# Side-chain choices in a minibinder against a maltose acetyltransferase domain

The target was a maltose acetyltransferase domain-containing protein from Bacillota.

Target sequence: MNIEEEQQQHILSGAMYNDLTPELVEAREKTDFLTNRYNASFGQSASERQAILKEVLKSVGKNAHSEPTFRCEFGYNISIGDNFYANFDCVMLDGGGIEIGDNVLF

Starting binder sequence: GRITIDRASASELPDGSVLIELRYTLESDSGRTRIVDAPVILHNVDLESVRESLDEMRREAERSPDQVSPAFRPRPGNRRSAVIIIVVRVIN

Predicted starting complex, target first:
């Protein structure tokens, strides 16, 4: 690979890095399906919404809630404690791990 | 309403992850206050980049204290970094 090609890879690495393998593409699509369900469930029972978050995230404590639109890249690298609240448009890109404590309000 | 950043610091943990110690006070227009501790651990991030982001968050809060939108981005070229984009608002 010549130096120009190396520079192009560097410039694009953020976006290309997240899409480089079929496994990551499939994981992201699965997560999009789940977060779309979570956001569409706004107004439904807290227990139903909590169950969806448990499917999306690596772990989540009791009474977690996010206003729409909550988005994350994978979800399975995110751990959240008890009583989490996020305002509108929270985005978590969890290519690296994210750990959030108890009683956090965003 | 008004957001005051009481603490915003970053330190490296033994495993190389970055601990963010964030505390802020939300004050409503009626004068009611709420103190929020928001500890976050980000994996596979650069400590200095996180510190720069926290400094920018403090400057943003001083300029426009009714809303703060921190973003913790890695240096270019780090493919496995965590990023959080949030909006902190005073709510009723």
């Amino acid at each position: 690979m010549n130096i120009e090609e190396e520079q192009q890879q560097h410039i694009l690495s953020g976006a290309m890095y997240n899409d480089l393998t079929p496994e990551l593409v499939e994981a992201r699509e699965k997560t999009d399906f789940l977060t779309n369900r979570y956001n569409a469930s706004f107004g439904q029972s807290a227990s139903e919404r909590q169950a969806i978050l448990k499917e999306v995230l690596k772990s989540v404590g009791k009474n977690a809630h996010s206003e729409p639109t909550f988005r994350c890249e994978f979800g399975y690298n995110i751990s959240i404690g008890d009583n989490f609240y996020a305002n509108f448009d929270c985005v978590m890109l969890d290519g690296g791990g994210i750990e959030i404590g108890d009683n956090v309000l965003f | 309403g008004r957001i005051t950043i009481d603490r915003a610091s970053a330190s490296e943990l033994p495993d190389g992850s970055v601990l963010i110690e964030l505390r802020y006070t939300l004050e409503s227009d009626s004068g009611r206050t709420r103190i929020v501790d928001a500890p976050v651990i980000l994996h596979n991030v650069d400590l200095e980049s996180v510190r720069e982001s926290l400094d920018e968050m403090r400057r943003e809060a001083e300029r426009s204290p009714d809303q703060v939108s921190p973003a913790f981005r890695p240096r270019p070229g780090n493919r496995r970094s965590a990023v959080i984009i949030i909006v902190v608002r005073v709510i009723n």

All structures and outcomes described here were predicted by computation, and none was verified by measurement.

## Contacts around the target's C-terminal end

The first candidate carried the binder mutations Y24F/I86P. Y24 had hydrogen-bonded to the backbone of target L105, and I86 had rested against target F106. The pair was predicted to be neutral and was not kept. The binder shifted, with F24 making no lasting contact and P86 meeting target N87, F88, C90 and F106, so gains may have offset losses.

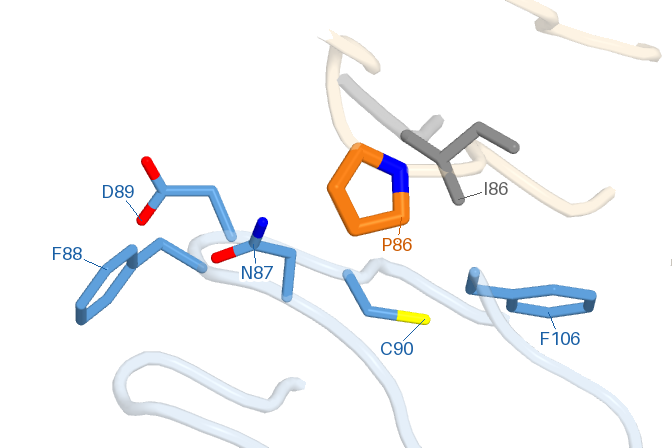
I86P near target N87, F88, C90 and F106, with the old binder overlaid on the new pose (old side chain gray, new orange, target residues blue). Throughout, dashed lines are the polar contacts of just the one model drawn; a bond that most other predictions lack is treated as absent in the text.

Y24F/V83I removed the same hydroxyl and enlarged V83, which lay against target L93 and shared a backbone hydrogen bond with it. This candidate scored below the starting design. It could not be placed reliably on the target, leaving no contacts to explain the decline.

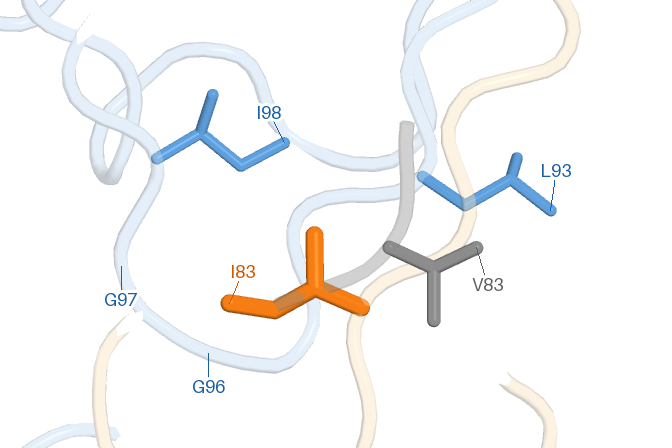
V83I beside target L93, G96, G97 and I98.

In the binder's third strand, A38L/V40A changed an alanine touching target V104 and a valine grazing target I98, E99, I100 and F106. The result was a poorer predicted binder with an uncertain position. Leucine may have crowded one site, or alanine left a gap at the other.

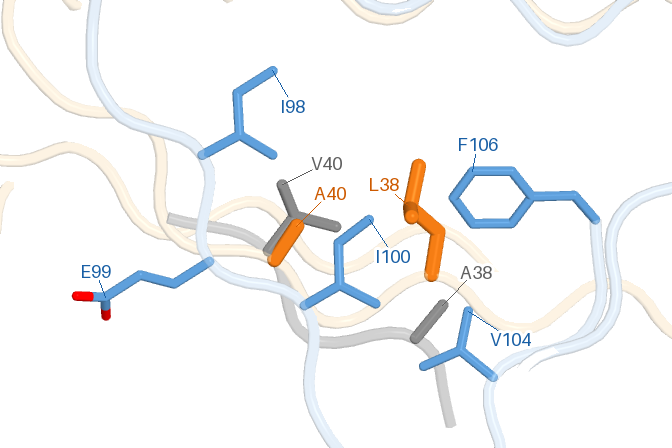
A38L/V40A among target I98, I100, V104 and F106.

## The binder's fourth strand and its surroundings

A82L/V83S/I86L altered the contacts of A82 with target G96 and I98, V83 with target L93, and I86 with target F106. Together they were predicted to be deleterious, and no dependable complex emerged. One possibility was that leucine needed more room than position 82 offered.

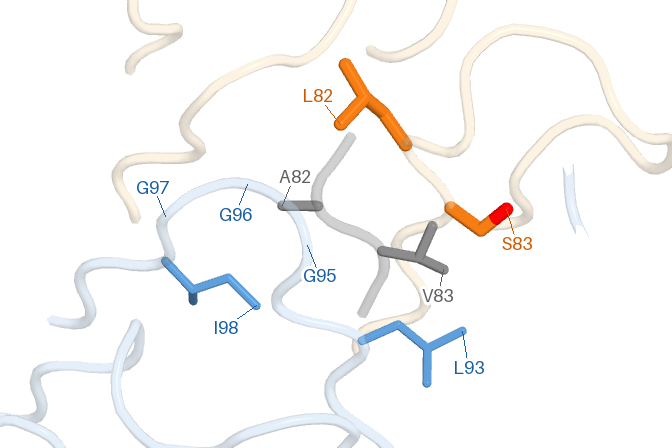
A82L/V83S, overlaid on the earlier pose, near target L93, G96 and I98.

Y24M/I86M put methionine at the sites that had contacted target L105 and F106. It scored below the start, with no clear binding arrangement. Methionine cannot reproduce the tyrosine's hydrogen bond, and its flexibility may also have been costly.

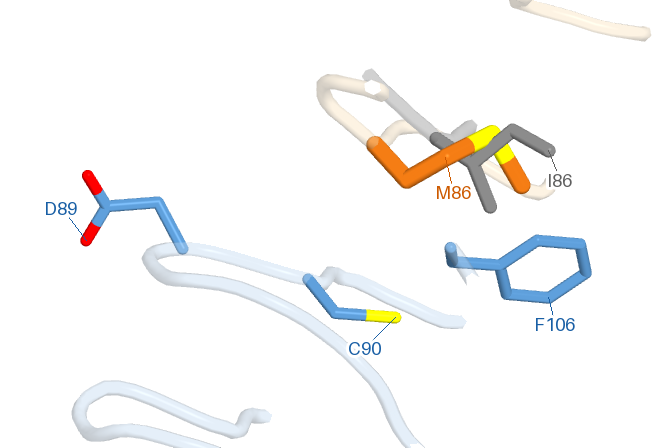
I86M beside target D89, C90 and F106.

Next, L26W/I85M replaced a leucine that brushed target L105 and an isoleucine whose backbone paired with target V91. This was a poorer predicted binder whose placement remained unresolved. Methionine can form the same backbone bond, so side-chain fit at either site was a plausible cause.

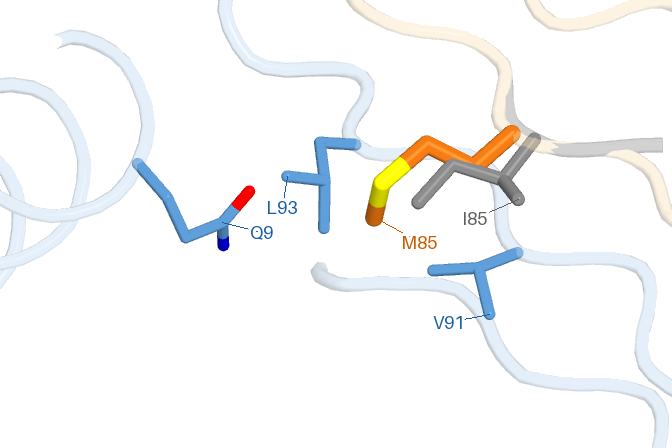
I85M near target Q9, V91 and L93.

H43K/R79Q changed two loop residues. H43 had paired with the backbone of target G97 and hydrogen-bonded to target E99, while R79 had leaned on target Y17. The mutations were predicted to be deleterious and gave no trustworthy complex. Although lysine complements glutamate in charge, it may have lacked histidine's geometry.

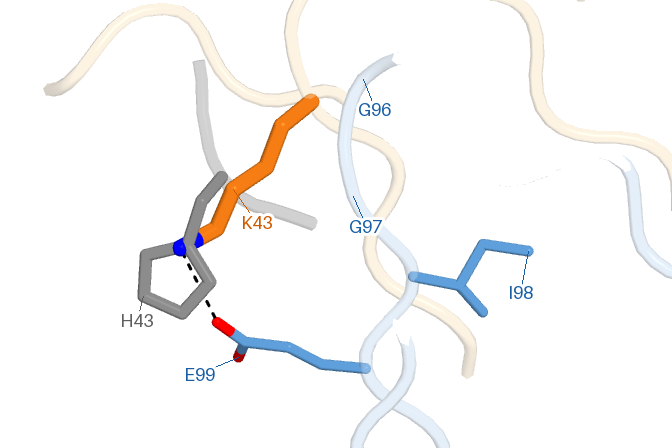
H43K alongside target G96, G97, I98 and E99.

Both residues mutated in L42A/I84L had pressed against target I98. The candidate scored far below the start and had no well-defined position. Shortening one side chain while reshaping the other probably disturbed their shared hydrophobic patch.

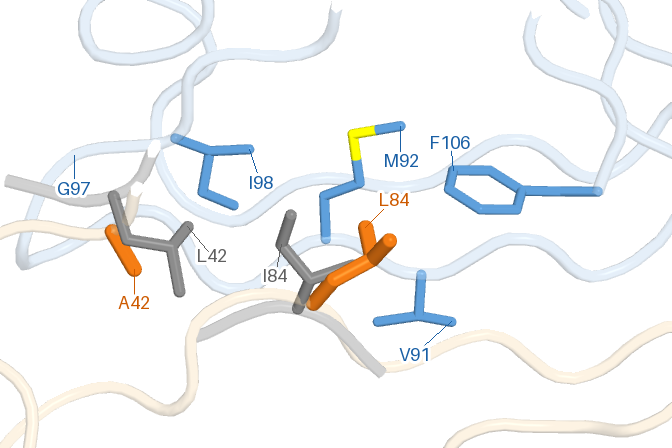
L42A/I84L around target M92, I98 and F106.

A82H/I86F introduced rings where alanine had met target G96 and I98 and isoleucine had met target F106. A poorer predicted binder resulted. Its contacts were uncertain, but either ring may have been too bulky to let the strands pair.

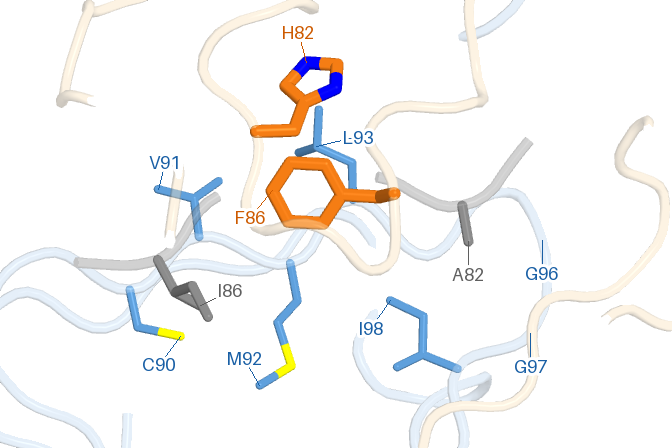
A82H/I86F, overlaid on the earlier pose, near target C90, M92, G96 and I98.

A38L/V83I/R89L enlarged the residues touching target V104 and L93, and replaced an arginine that skimmed target N87 and F88. It was predicted to be strongly deleterious, without a reliable placement. A38L and V83I had each appeared in a poorer candidate already, hinting at crowding, though neither was tested alone.

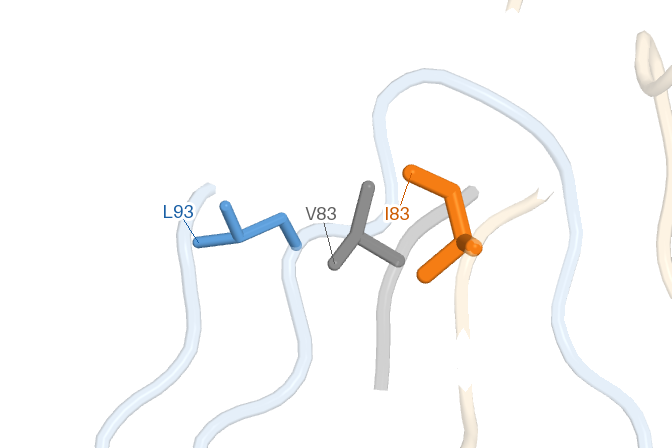
V83I, overlaid on the earlier pose, beside target L93.

In R34H/P39I/I86K, the original residues had touched target L105, paired with the backbone of target G101 and contacted target F106, respectively. This candidate was a far poorer predicted binder. No convincing complex formed, perhaps partly because lysine brought a charge to a hydrophobic site.

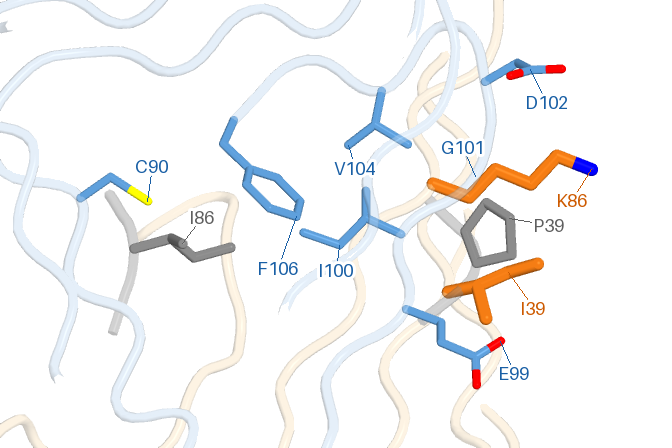
P39I/I86K, overlaid on the earlier pose, near target C90, G101 and F106.

## The binder's residues facing target F106

I86A/V87T shortened the isoleucine against target F106 and added polarity where valine had lightly touched target N87, F88 and F106. It scored far above the start and became the best design so far. A86 still reached target F106, T87 stayed peripheral, and binder L26 gained contact with target L105. A smaller residue at 86 may have let the chains settle together, consistent with the poorer candidates carrying leucine, methionine, phenylalanine or lysine there. The contribution of T87 could not be separated.

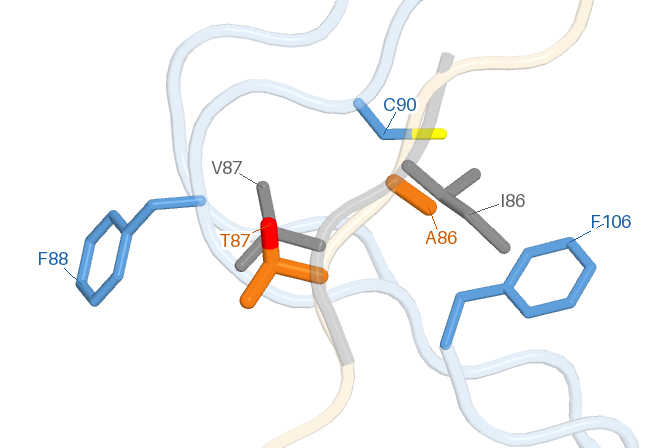
I86A/V87T near target F88, C90 and F106.

On that background, I84L/V88I changed I84, which lay against target I98, and V88, which touched target L105 and F106. The pair was predicted to be beneficial and was carried forward. L84 now contacted target M92 and F106, and I88 met target F106, while binder L26 lost its new contact. Leucine's different branching may have suited this hydrophobic surface. The earlier decline with I84L therefore probably reflected L42A or the different background.

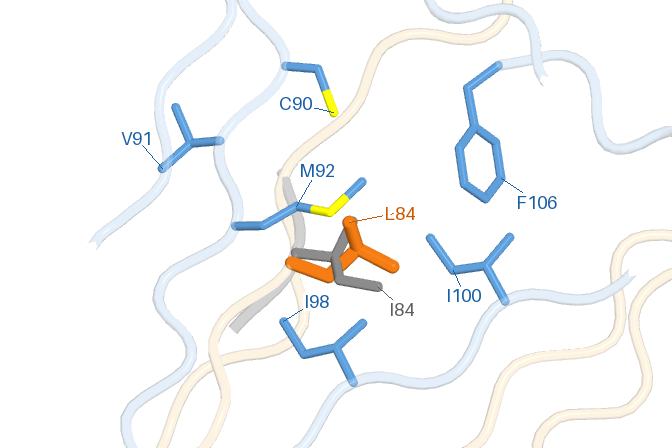
I84L among target M92, I98, I100 and F106.

## The target's glycine loop and adjoining strands

A82S/I85N made two sites polar: A82 beside target G96 and I98, and I85, which met target V91 through both backbone and side chain. It scored below the best design so far. S82 hydrogen-bonded to the backbone of target G96 and G97, and N85 kept only its backbone bond. Binder R80 gained a salt bridge to target D19 but approached the like-charged target R28. The new bonds may not have repaid that repulsion or the cost of burying a hydroxyl.

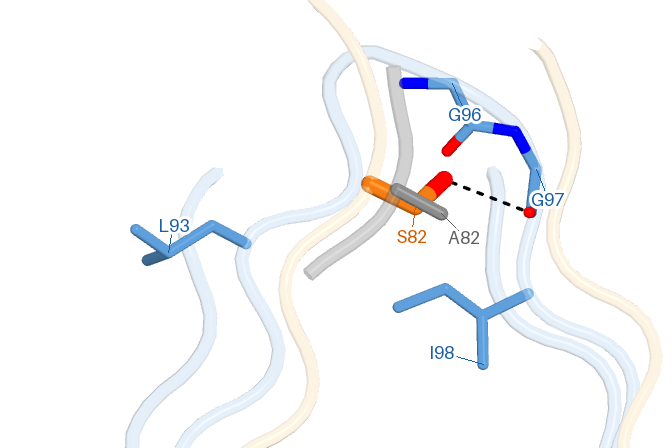
A82S beside target G96, G97 and I98.

L42F/S81T/I88A altered the leucine against target I98, the serine paired with the backbone of target G95 and G96, and the isoleucine on target F106. The combination was predicted to be strongly deleterious. F42 and A88 retained their partners, but T81 lost the backbone bonds. Threonine's branching may have strained the loop, or the size changes may have spoiled the hydrophobic fit.

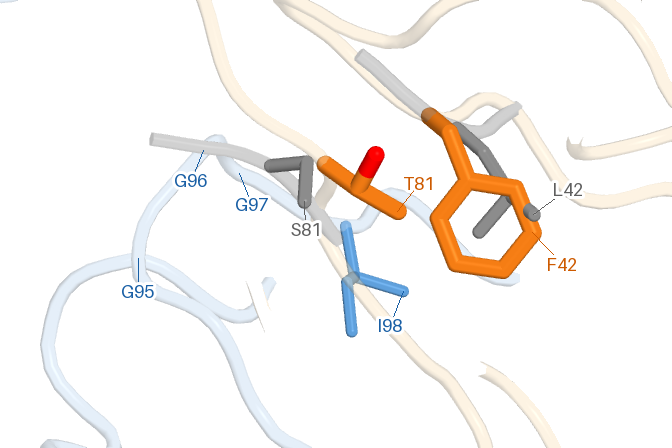
L42F/S81T near target G95, G96, G97 and I98.

L19R/V83S changed a leucine with no persistent target contact and the valine paired with target L93. It scored level with the best design so far and was set aside. S83 preserved both the packing and the backbone bond, suggesting that this site did not need a hydrophobic side chain. A new salt bridge from binder R79 to target D19 brought no evident net gain.

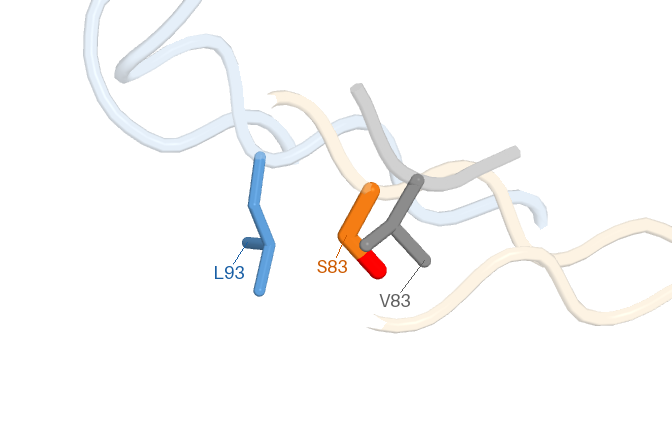
V83S next to target L93.

S81G/V83S/I85N changed three residues whose backbones had bonded to the target: S81 to target G95 and G96, V83 to target L93, and I85 to target V91. This was a better predicted binder, and all three mutations were kept. S83 and N85 maintained the strand pairing, whereas G81 only grazed the target. The contacts did not explain the gain, though glycine's flexibility may have relaxed the loop.

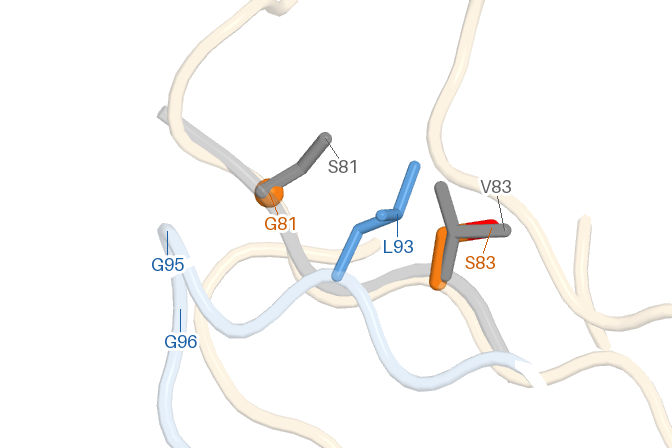
S81G/V83S near target L93, G95 and G96.

A82E/N85P replaced the alanine against target G96 and I98 and the asparagine paired with target V91. It scored far below the best design so far, and its position could not be established. Proline lacks the amide hydrogen used in strand pairing, and glutamate may have forced a charge into a tight site, so either could have been responsible.

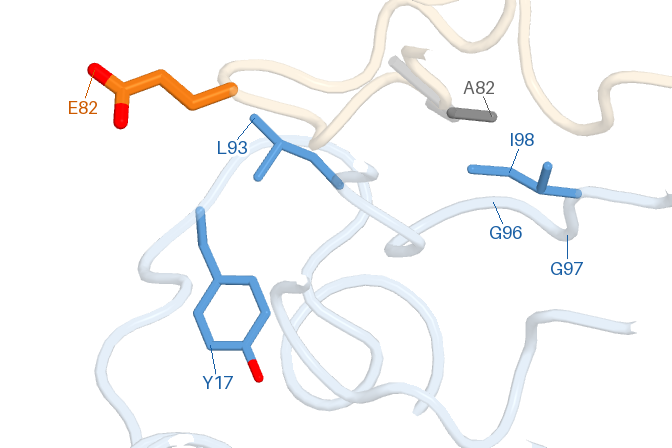
A82E, overlaid on the earlier pose, near target Y17, L93, G96 and I98.

## The interface as a whole

The best design overall carried S81G/V83S/I84L/I85N/I86A/V87T/V88I. It was a far better predicted binder than the start, with a confidently modelled interface.

Final binder sequence: GRITIDRASASELPDGSVLIELRYTLESDSGRTRIVDAPVILHNVDLESVRESLDEMRREAERSPDQVSPAFRPRPGNRRGASLNATIRVIN

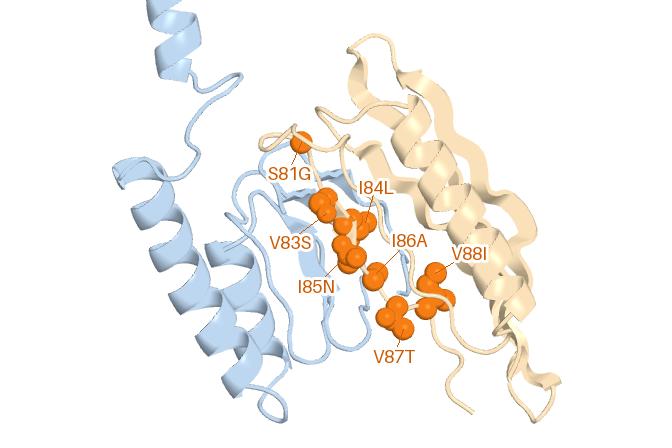
The final complex, with the target pale blue, the binder pale orange and the mutated side chains as orange spheres.

The predictions favored backbone pairing along two stretches: binder P39, I41 and H43 with target G101, E99 and G97, and binder R80, S83 and N85 with target G96, L93 and V91. Positions 83 and 85 accepted small polar side chains, alongside glycine at 81. Binder Y24 and H43 added hydrogen bonds to target L105 and E99.

Around that framework, the favored hydrophobic side chains were leucine at binder 42 against target I98, leucine at 84 against target M92 and F106, and isoleucine at 88 against target F106. Binder R34 and V36 covered target L105, and small alanines suited positions 38, 82 and 86.

Because mutations always came in groups, these preferences remained inferences. On balance, the predictions favored keeping L42 and H43, and avoiding bulk at 38, 82 and 86, charge at 82 and 86, and proline at the strand-pairing position 85.